User: The target is the epoxyqueuosine reductase QueH from the Terrabacteria group, possibly just one domain of it.

Target sequence: MNRTNYQRELDALIKTLAERPRLLLHSCCAPCSSYVLEYLAPYFRLELFYYNPNIAPEQEYQKRLWEQKKLAERLQIPVLEEAYRPQDFYDMARGMEDAPEGGIRCKACYRLRLRKTAQLARERGVDYFCTTLSISPLKDAQAINVIGREEGEQAGVRWLPSDFKKRGGYQRSIELAREYGLYRQNYCGCLFSRREET

Starting minibinder: QKKYYFNPELYDKVFILMWKELDKMEDLFSPSQKQKIALKMRDVLRYNPEFKNKSKEQLKEFVEEFIAEMEKEFEEEEQ

Here is the predicted structure of the unmutated complex.
Amino acid sequence: MNRTNYQRELDALIKTLAERPRLLLHSCCAPCSSYVLEYLAPYFRLELFYYNPNIAPEQEYQKRLWEQKKLAERLQIPVLEEAYRPQDFYDMARGMEDAPEGGIRCKACYRLRLRKTAQLARERGVDYFCTTLSISPLKDAQAINVIGREEGEQAGVRWLPSDFKKRGGYQRSIELAREYGLYRQNYCGCLFSRREET
Amino acid sequence: QKKYYFNPELYDKVFILMWKELDKMEDLFSPSQKQKIALKMRDVLRYNPEFKNKSKEQLKEFVEEFIAEMEKEFEEEEQ
Repeated sequence: MNRTNYQRELDALIKTLAERPRLLLHSCCAPCSSYVLEYLAPYFRLELFYYNPNIAPEQEYQKRLWEQKKLAERLQIPVLEEAYRPQDFYDMARGMEDAPEGGIRCKACYRLRLRKTAQLARERGVDYFCTTLSISPLKDAQAINVIGREEGEQAGVRWLPSDFKKRGGYQRSIELAREYGLYRQNYCGCLFSRREET
Repeated sequence: QKKYYFNPELYDKVFILMWKELDKMEDLFSPSQKQKIALKMRDVLRYNPEFKNKSKEQLKEFVEEFIAEMEKEFEEEEQ
């Protein structure tokens, strides 16, 4: 059925909020988070979580992390980060190296990151967790929301349903990235998604 | 093996137009179907760098036709 709409679910949830609950937001990159932070800040007390073991090489990871920290500092939002452990990603990817982008490897990558986020959210006692992944024009919002709900149920913390591309969110993220001078990435982050121009 | 081309300005123009159109069609496609449309569009842009020479109106028309063709493909898969 083609009627799943995670933005409508989020709208309905926001109407039920009596106070600004705490939200742990997994961020995949600074440009991705820019709009999501602008959108969610009126409704939630935000903390960012940076865990992206998929990003390679290490110098690209450090560049993206630095960009995230600069944006977060500007917006006065705390950033929690996991140590850079690319082996987490390559252990997960074993046997899926040839999968196409957007396929099973990418969905396992969503789960790897969302599982860690849900666990941290539970440990910190926040009310919700979420991810910026759904702002990406190339990522599967349905898979992200299904995985997020499953990992939240397993960890005992609430998943925030969302599809941040909706209502001009993708365009707004581009506008904000330009306004803030943020680094423009040319691949998702893992070496399997990397392409060289000739 | 085909060469890939990345042009961020073109990608931004096309994907802004495409997601605006998909948003108008809110109930026509599942979120997973929208992701499939987006990945196919990225592949089109990767092999056709001359798209950067198209006007905004030409790109809008192309996006609308592309989405309509994808709708037909999804309907055929359901049969």

How does the binder sit?

Advisor: Every structure and outcome here is a computed prediction, with no laboratory measurement behind it. The binder mainly uses two helices. From the first, Phe15, Ile16 and Trp19 cover a patch including the target's Pro137, Leu138, Tyr170 and Ile174, while Asp12 forms a salt bridge with target Arg184. The second lies along the target loop around Leu138, with its Arg42 pairing with target Glu101.

User: What happens if the binder gets Glu26→Phe and Leu39→Val?

Advisor: That mutant is predicted to destabilize the complex. Glu26, in the loop between those helices, hydrogen-bonds to target Asn5 and pairs with target Arg8. Phenylalanine can do neither and finds no lasting partner. In the second helix, the shorter Val39 only grazes target Leu138, where leucine rests against it. Either change could be responsible.

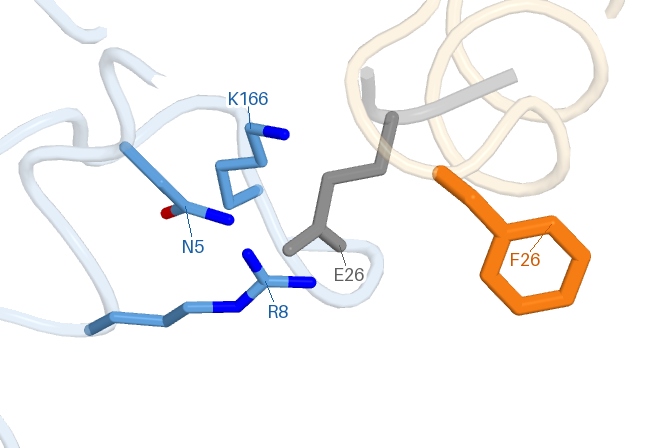
Glu26→Phe near target Asn5, Arg8 and Lys166, with the old side chain gray, the new one orange and target residues blue. Each close-up shows one of several predicted models, with close polar atoms joined by dashes; a bond that most other predictions lack is treated as absent in the text.

User: What about Tyr4→Trp with Asp12→Gly?

Advisor: The modelled interface deteriorates. In the binder's N-terminal loop, Trp4 trades tyrosine's contact with target Arg195 for Asn186 and Glu196. Gly12 gives up the salt bridge to target Arg184 and most of the contact with Ile174. Glycine also tends to loosen helices, making it the likelier culprit, though the mutations come together.

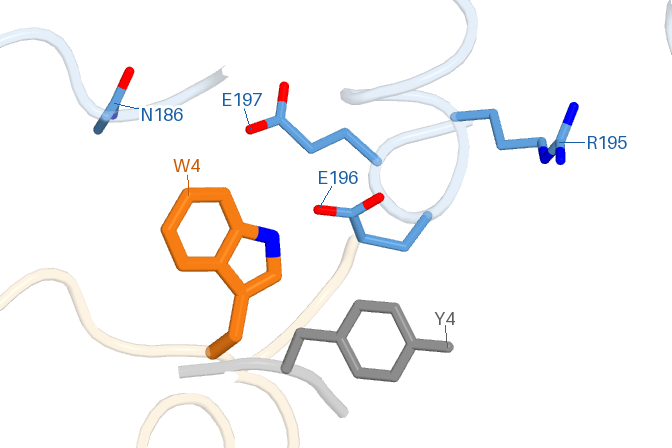
Tyr4→Trp near target Asn186, Arg195, Glu196 and Glu197.

User: And Tyr4→Phe with Asn7→Ser?

Advisor: The prediction is essentially unchanged. Phe4 only brushes target Arg195, and loop position 7 stays off the target with either residue. Tyrosine's hydroxyl seems dispensable. The starting design remains the best design so far.

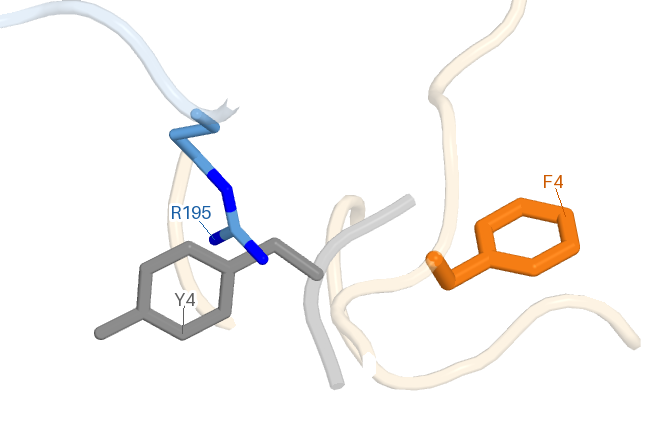
Tyr4→Phe beside target Arg195.

User: How do Lys3→Ile and Leu39→Met fare?

Advisor: There is no clear predicted change. Ile3 drops a faint contact with target Thr198. The long, flexible Met39 keeps target Leu138 covered and also reaches Glu101, without evident benefit.

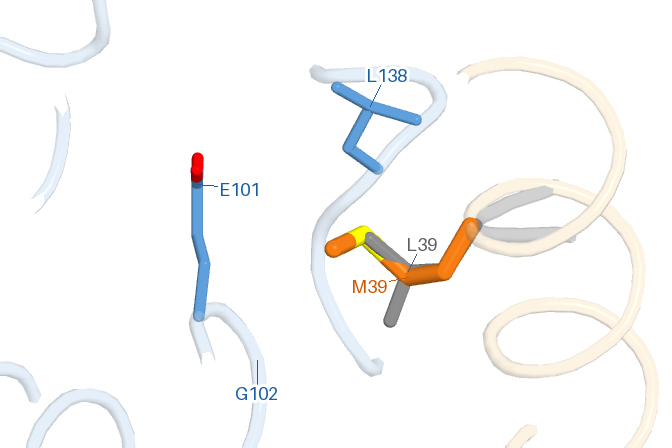
Leu39→Met near target Glu101, Gly102 and Leu138.

User: Suppose we combine Asn7→Pro, Ser32→Ala and Leu39→Tyr.

Advisor: The modelled interface holds about level. Pro7 stays clear of the target, and Ala32, in the second helix, loses serine's hydrogen bond to target Asp140. Tyr39 spreads across target Glu101, Gly102 and Leu138. Position 39 apparently has room for larger side chains that still reach Leu138.

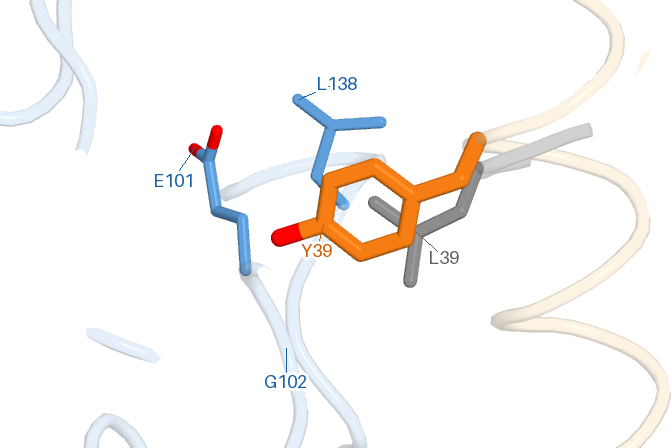
Leu39→Tyr near target Glu101, Gly102 and Leu138.

User: What do Asp12→Glu, Ser32→Gln and Ala38→Val do?

Advisor: They give a predicted loss. Glu12 keeps the salt bridge to target Arg184 and adds Arg178, while Gln32 loses the hydrogen bond to target Asp140. Val38, in the second helix, meets target Leu138 as alanine does. The contacts don't readily explain the result, since that hydrogen bond also disappears in the neutral Ala32 mutant. Valine's branched side chain may suit the helix less well.

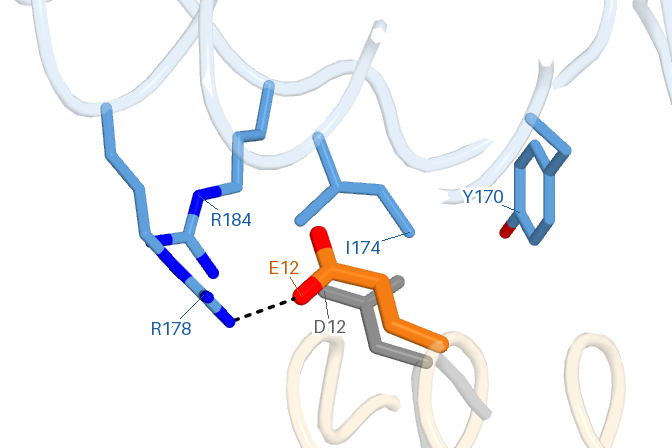
Asp12→Glu among target Tyr170, Ile174, Arg178 and Arg184.

User: How about Lys20→Gln with Gln35→Asn?

Advisor: This pair is predicted to stabilize the complex, and it becomes the best design so far. In the first helix, Gln20 keeps the hydrogen bond to target Gln171 while shedding a positive charge. In the second, the shorter Asn35 still bonds to the backbone of target Leu138 and touches Asp140, but leaves Lys139.

Binder Trp19 gains a hydrogen bond to the backbone of target Pro137, and binder Asp23 pairs with target Lys166. Both also appear in neutral and losing mutants, so they cannot explain the gain alone. Less positive charge near this lysine- and arginine-rich surface may help.

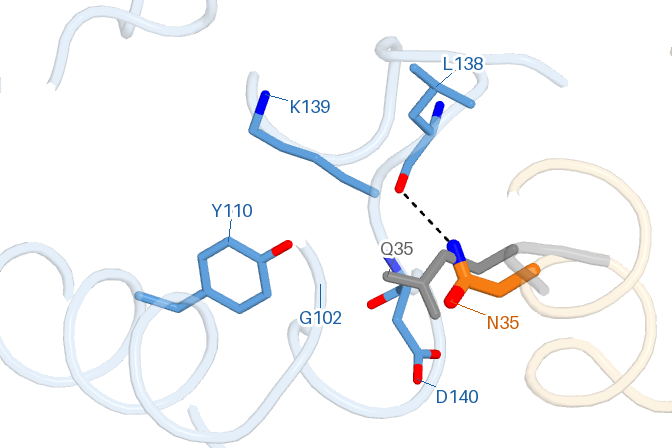
Gln35→Asn with target Gly102, Tyr110, Leu138, Lys139 and Asp140.

User: On that background, what about Lys34→Glu, Asp43→Glu and Glu78→Ala?

Advisor: The modelled interface improves, so all three mutations join Gln20 and Asn35 in the best design so far. Lys34, in the second helix, sits near target Lys166, where the positive charges should repel. Glu34 forms a salt bridge with it instead, though it also lies near the target's negative Asp163. Positions 43 and 78 stay off the target. The charge reversal is therefore the most plausible cause, but it is never tested alone.

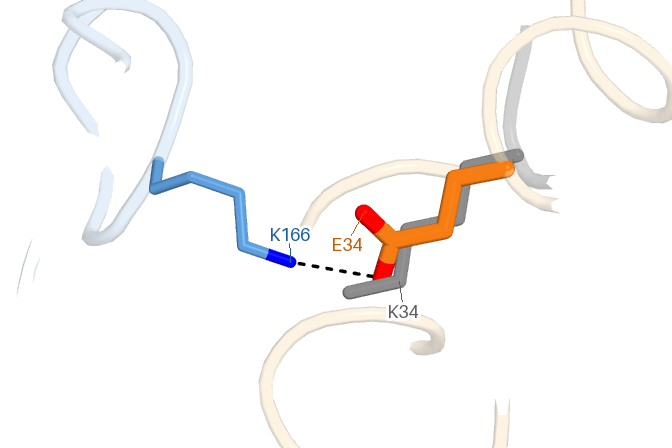
Lys34→Glu beside target Lys166.

User: Does anything change with Leu28→His, Met41→Leu and Glu64→Leu?

Advisor: The predicted stability stays about the same. His28, in the connecting loop, just skims target Asn2, which leucine does not reach. Helical positions 41 and 64 have no lasting contact with the target before or after.

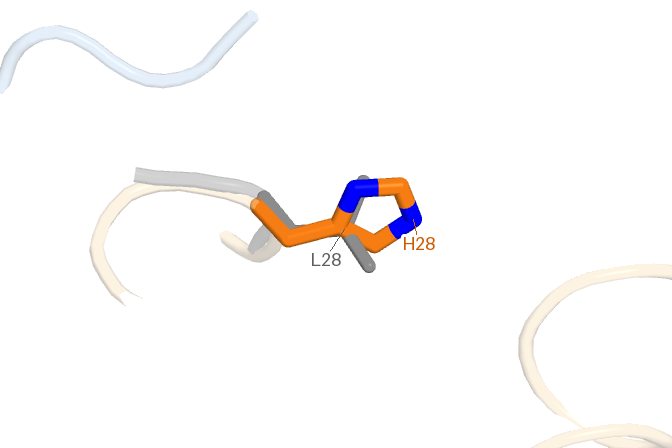
Leu28→His, with no target residue close enough to be drawn.

User: And Leu28→His paired with Met18→Leu?

Advisor: Neither a gain nor a loss is predicted. Position 18, in the first helix, remains out of contact, and His28 lightly touches target Met1 and Asn2. Such glancing contacts at a chain end probably contribute little.

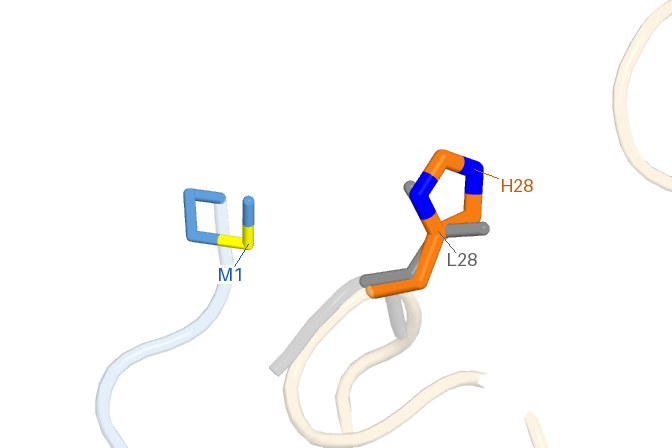
Leu28→His near target Met1.

User: What if Leu28→His comes with Pro8→Gln and Asn53→Glu?

Advisor: The modelled complex is about as stable as before. Pro8, in the first helix, no longer touches the target in the best design so far, whereas Gln8 reaches target Arg184. Position 53 stays uninvolved. In each His28 mutant, binder Asp27 gains a hydrogen bond to target Asn5 while binder Ser32 leaves target Gln142, changes that may offset each other.

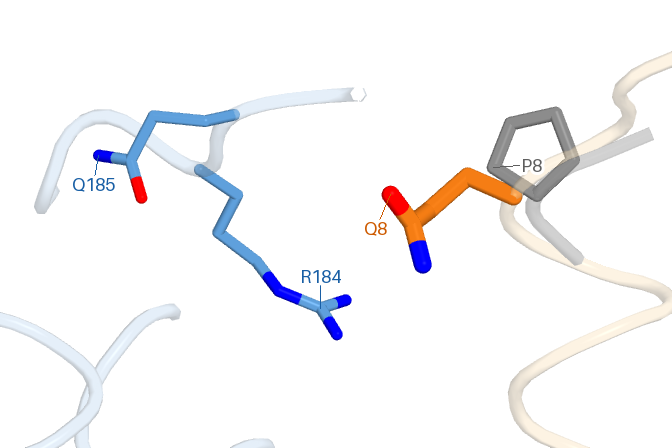
Pro8→Gln near target Arg184 and Gln185.

User: How does Tyr4→Asn with Phe15→Leu turn out?

Advisor: It is a draw in the predictions. Asn4 has only fleeting contacts with the target's tail, where tyrosine lies against Arg195 and Glu196. Leu15 meets the same target residues as phenylalanine: Pro137, Leu138 and Tyr170. That patch seems to accept a sizeable hydrophobic side chain whether or not it is aromatic.

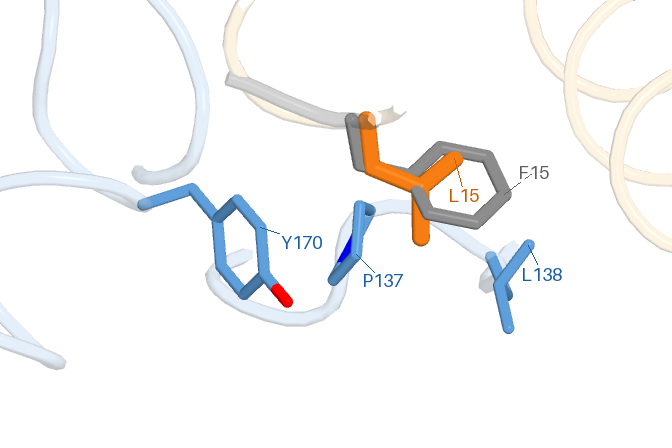
Phe15→Leu against target Pro137, Leu138 and Tyr170.

User: And Phe15→Leu with Pro8→Gln?

Advisor: The modelled interface is no better or worse. Leu15 again covers its patch, and Gln8 again reaches target Arg184. Binder Ser32 picks up hydrogen bonds to target Asp140 and Gln142, but the extra contacts bring no clear advantage.

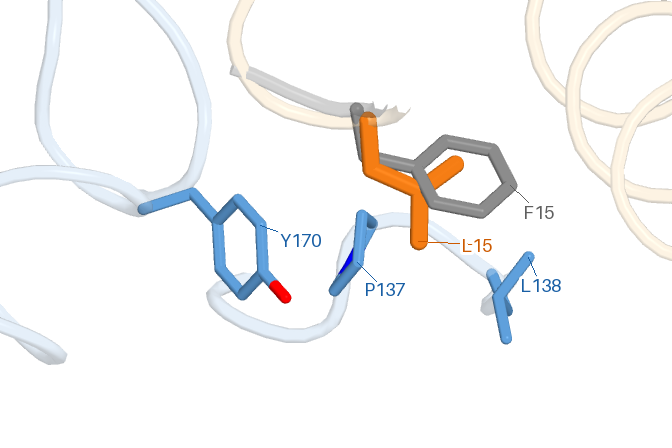
Phe15→Leu with target Pro137, Leu138 and Tyr170.

User: What comes of Tyr4→Leu and Ser32→Leu?

Advisor: Little changes in predicted stability. Leu4 sits only loosely by target Glu196 and Glu197, and Leu32 swaps serine's contact with target Gln142 for faint ones with Asp140 and Gln142. Both positions look tolerant.

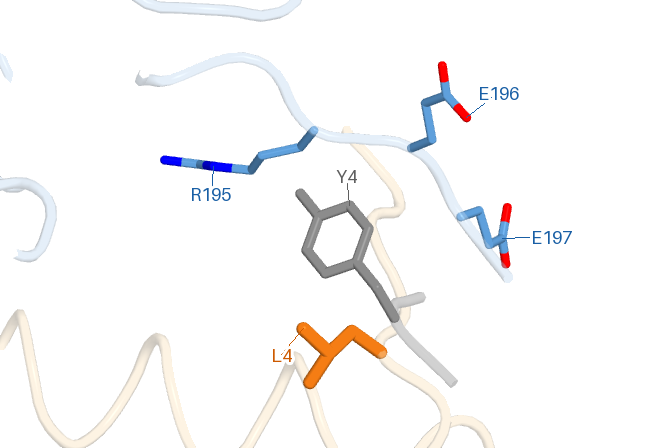
Tyr4→Leu near target Arg195, Glu196 and Glu197.

User: What about Phe6→Glu, Asp27→Tyr and Arg46→Asp?

Advisor: The net predicted effect is neutral. Glu6 loses phenylalanine's contact with target Arg195. Tyr27 gives up a salt bridge to target Arg8, but keeps the backbone hydrogen bond to Asn2 and lies along the target from Asn2 to Asn5. Asp46, in the second helix, loses both a salt bridge to target Glu101 and an unfavorable closeness to Arg195. Gains and losses may cancel.

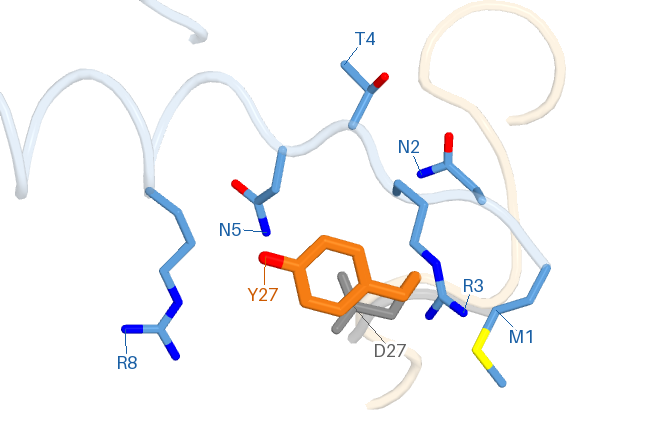
Asp27→Tyr beside target Met1, Asn2, Arg3, Thr4, Asn5 and Arg8.

User: How do Leu22→Ala and Ala38→Ile fare?

Advisor: They bring a large predicted loss. Ala22, in the first helix, loses leucine's slight contact with target Lys166. Ile38 presses against target Pro137 and Leu138, which alanine only grazes. Meanwhile, binder Trp19 loses its hydrogen bond to target Pro137, and binder Asp23 its salt bridge to target Lys166. The added bulk may push the first helix out of place, which fits the loss in the Val38 mutant. Removing Leu22 could also weaken the binder's own packing.

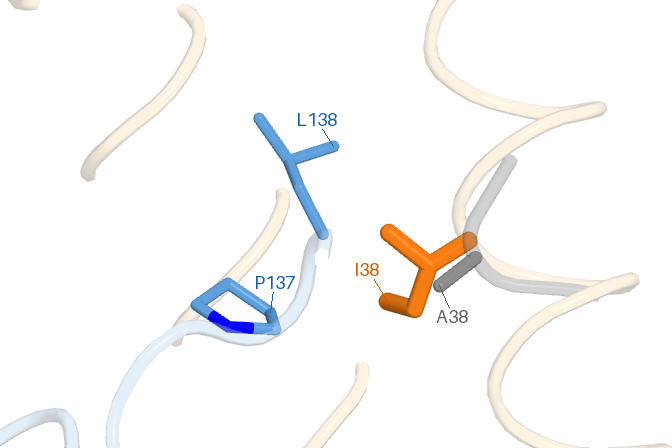
Ala38→Ile beside target Pro137 and Leu138.

User: And Arg42→Lys with Lys54→Tyr?

Advisor: The modelled interface holds steady. Lys42 preserves arginine's salt bridge to target Glu101 and its contact with Leu138, so either positive side chain seems to serve. Loop position 54 stays away from the target. Binder Arg46 loses its own pairing with target Glu101, at no evident cost.

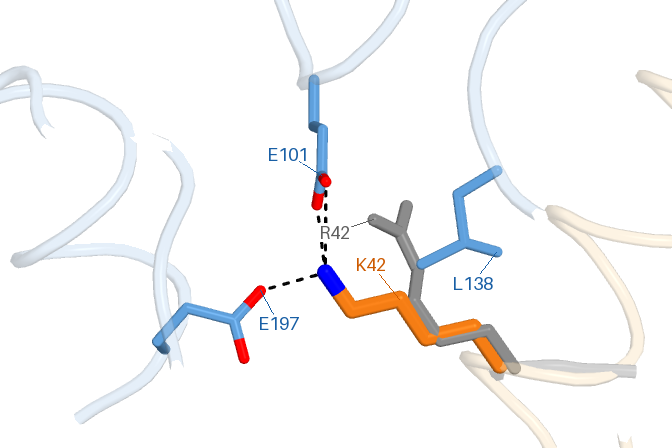
Arg42→Lys near target Glu101, Leu138 and Glu197.

User: Which design comes out best overall?

Advisor: It is the one carrying Lys20→Gln, Lys34→Glu, Gln35→Asn, Asp43→Glu and Glu78→Ala. It is a predicted gain over the start, and its interface is modelled with confidence.

Final sequence: QKKYYFNPELYDKVFILMWQELDKMEDLFSPSQENKIALKMREVLRYNPEFKNKSKEQLKEFVEEFIAEMEKEFEEEAQ

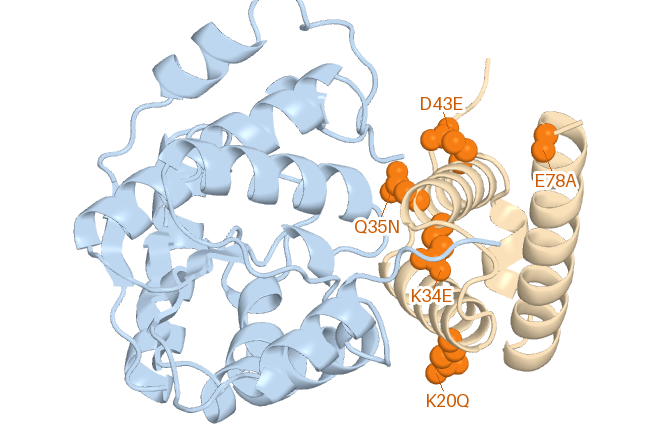
The whole final complex, with the target pale blue, the binder pale orange and side chains that differ from the start as orange spheres.

User: So what does this target want from a binder?

Advisor: The predictions favor a hydrophobic center over the target's Pro137, Leu138, Tyr170 and Ile174. The binder supplies it with Phe or Leu at 15, Ile16, Trp19, and Leu, Met or Tyr at 39, although Ile16 and Trp19 are never varied.

Around that center, they favor complementary charges: binder Asp12 facing target Arg184, binder Asp23 and Glu34 facing target Lys166, and Arg or Lys at 42 facing target Glu101. Neutral amides suit binder positions 20 and 35, bonding to target Gln171 and the Leu138 backbone. Binder positions 4, 8, 28 and 32 are more forgiving, and extra contacts at these edges bring no predicted gain.

The predictions argue against a positive charge beside target Lys166 and, above all, against enlarging Ala38 to a branched side chain or trimming Leu22. Replacing Asp12, making Glu26 hydrophobic and shortening Leu39 also accompany predicted losses. Because every mutant combines mutations, these warnings are inferences about each position.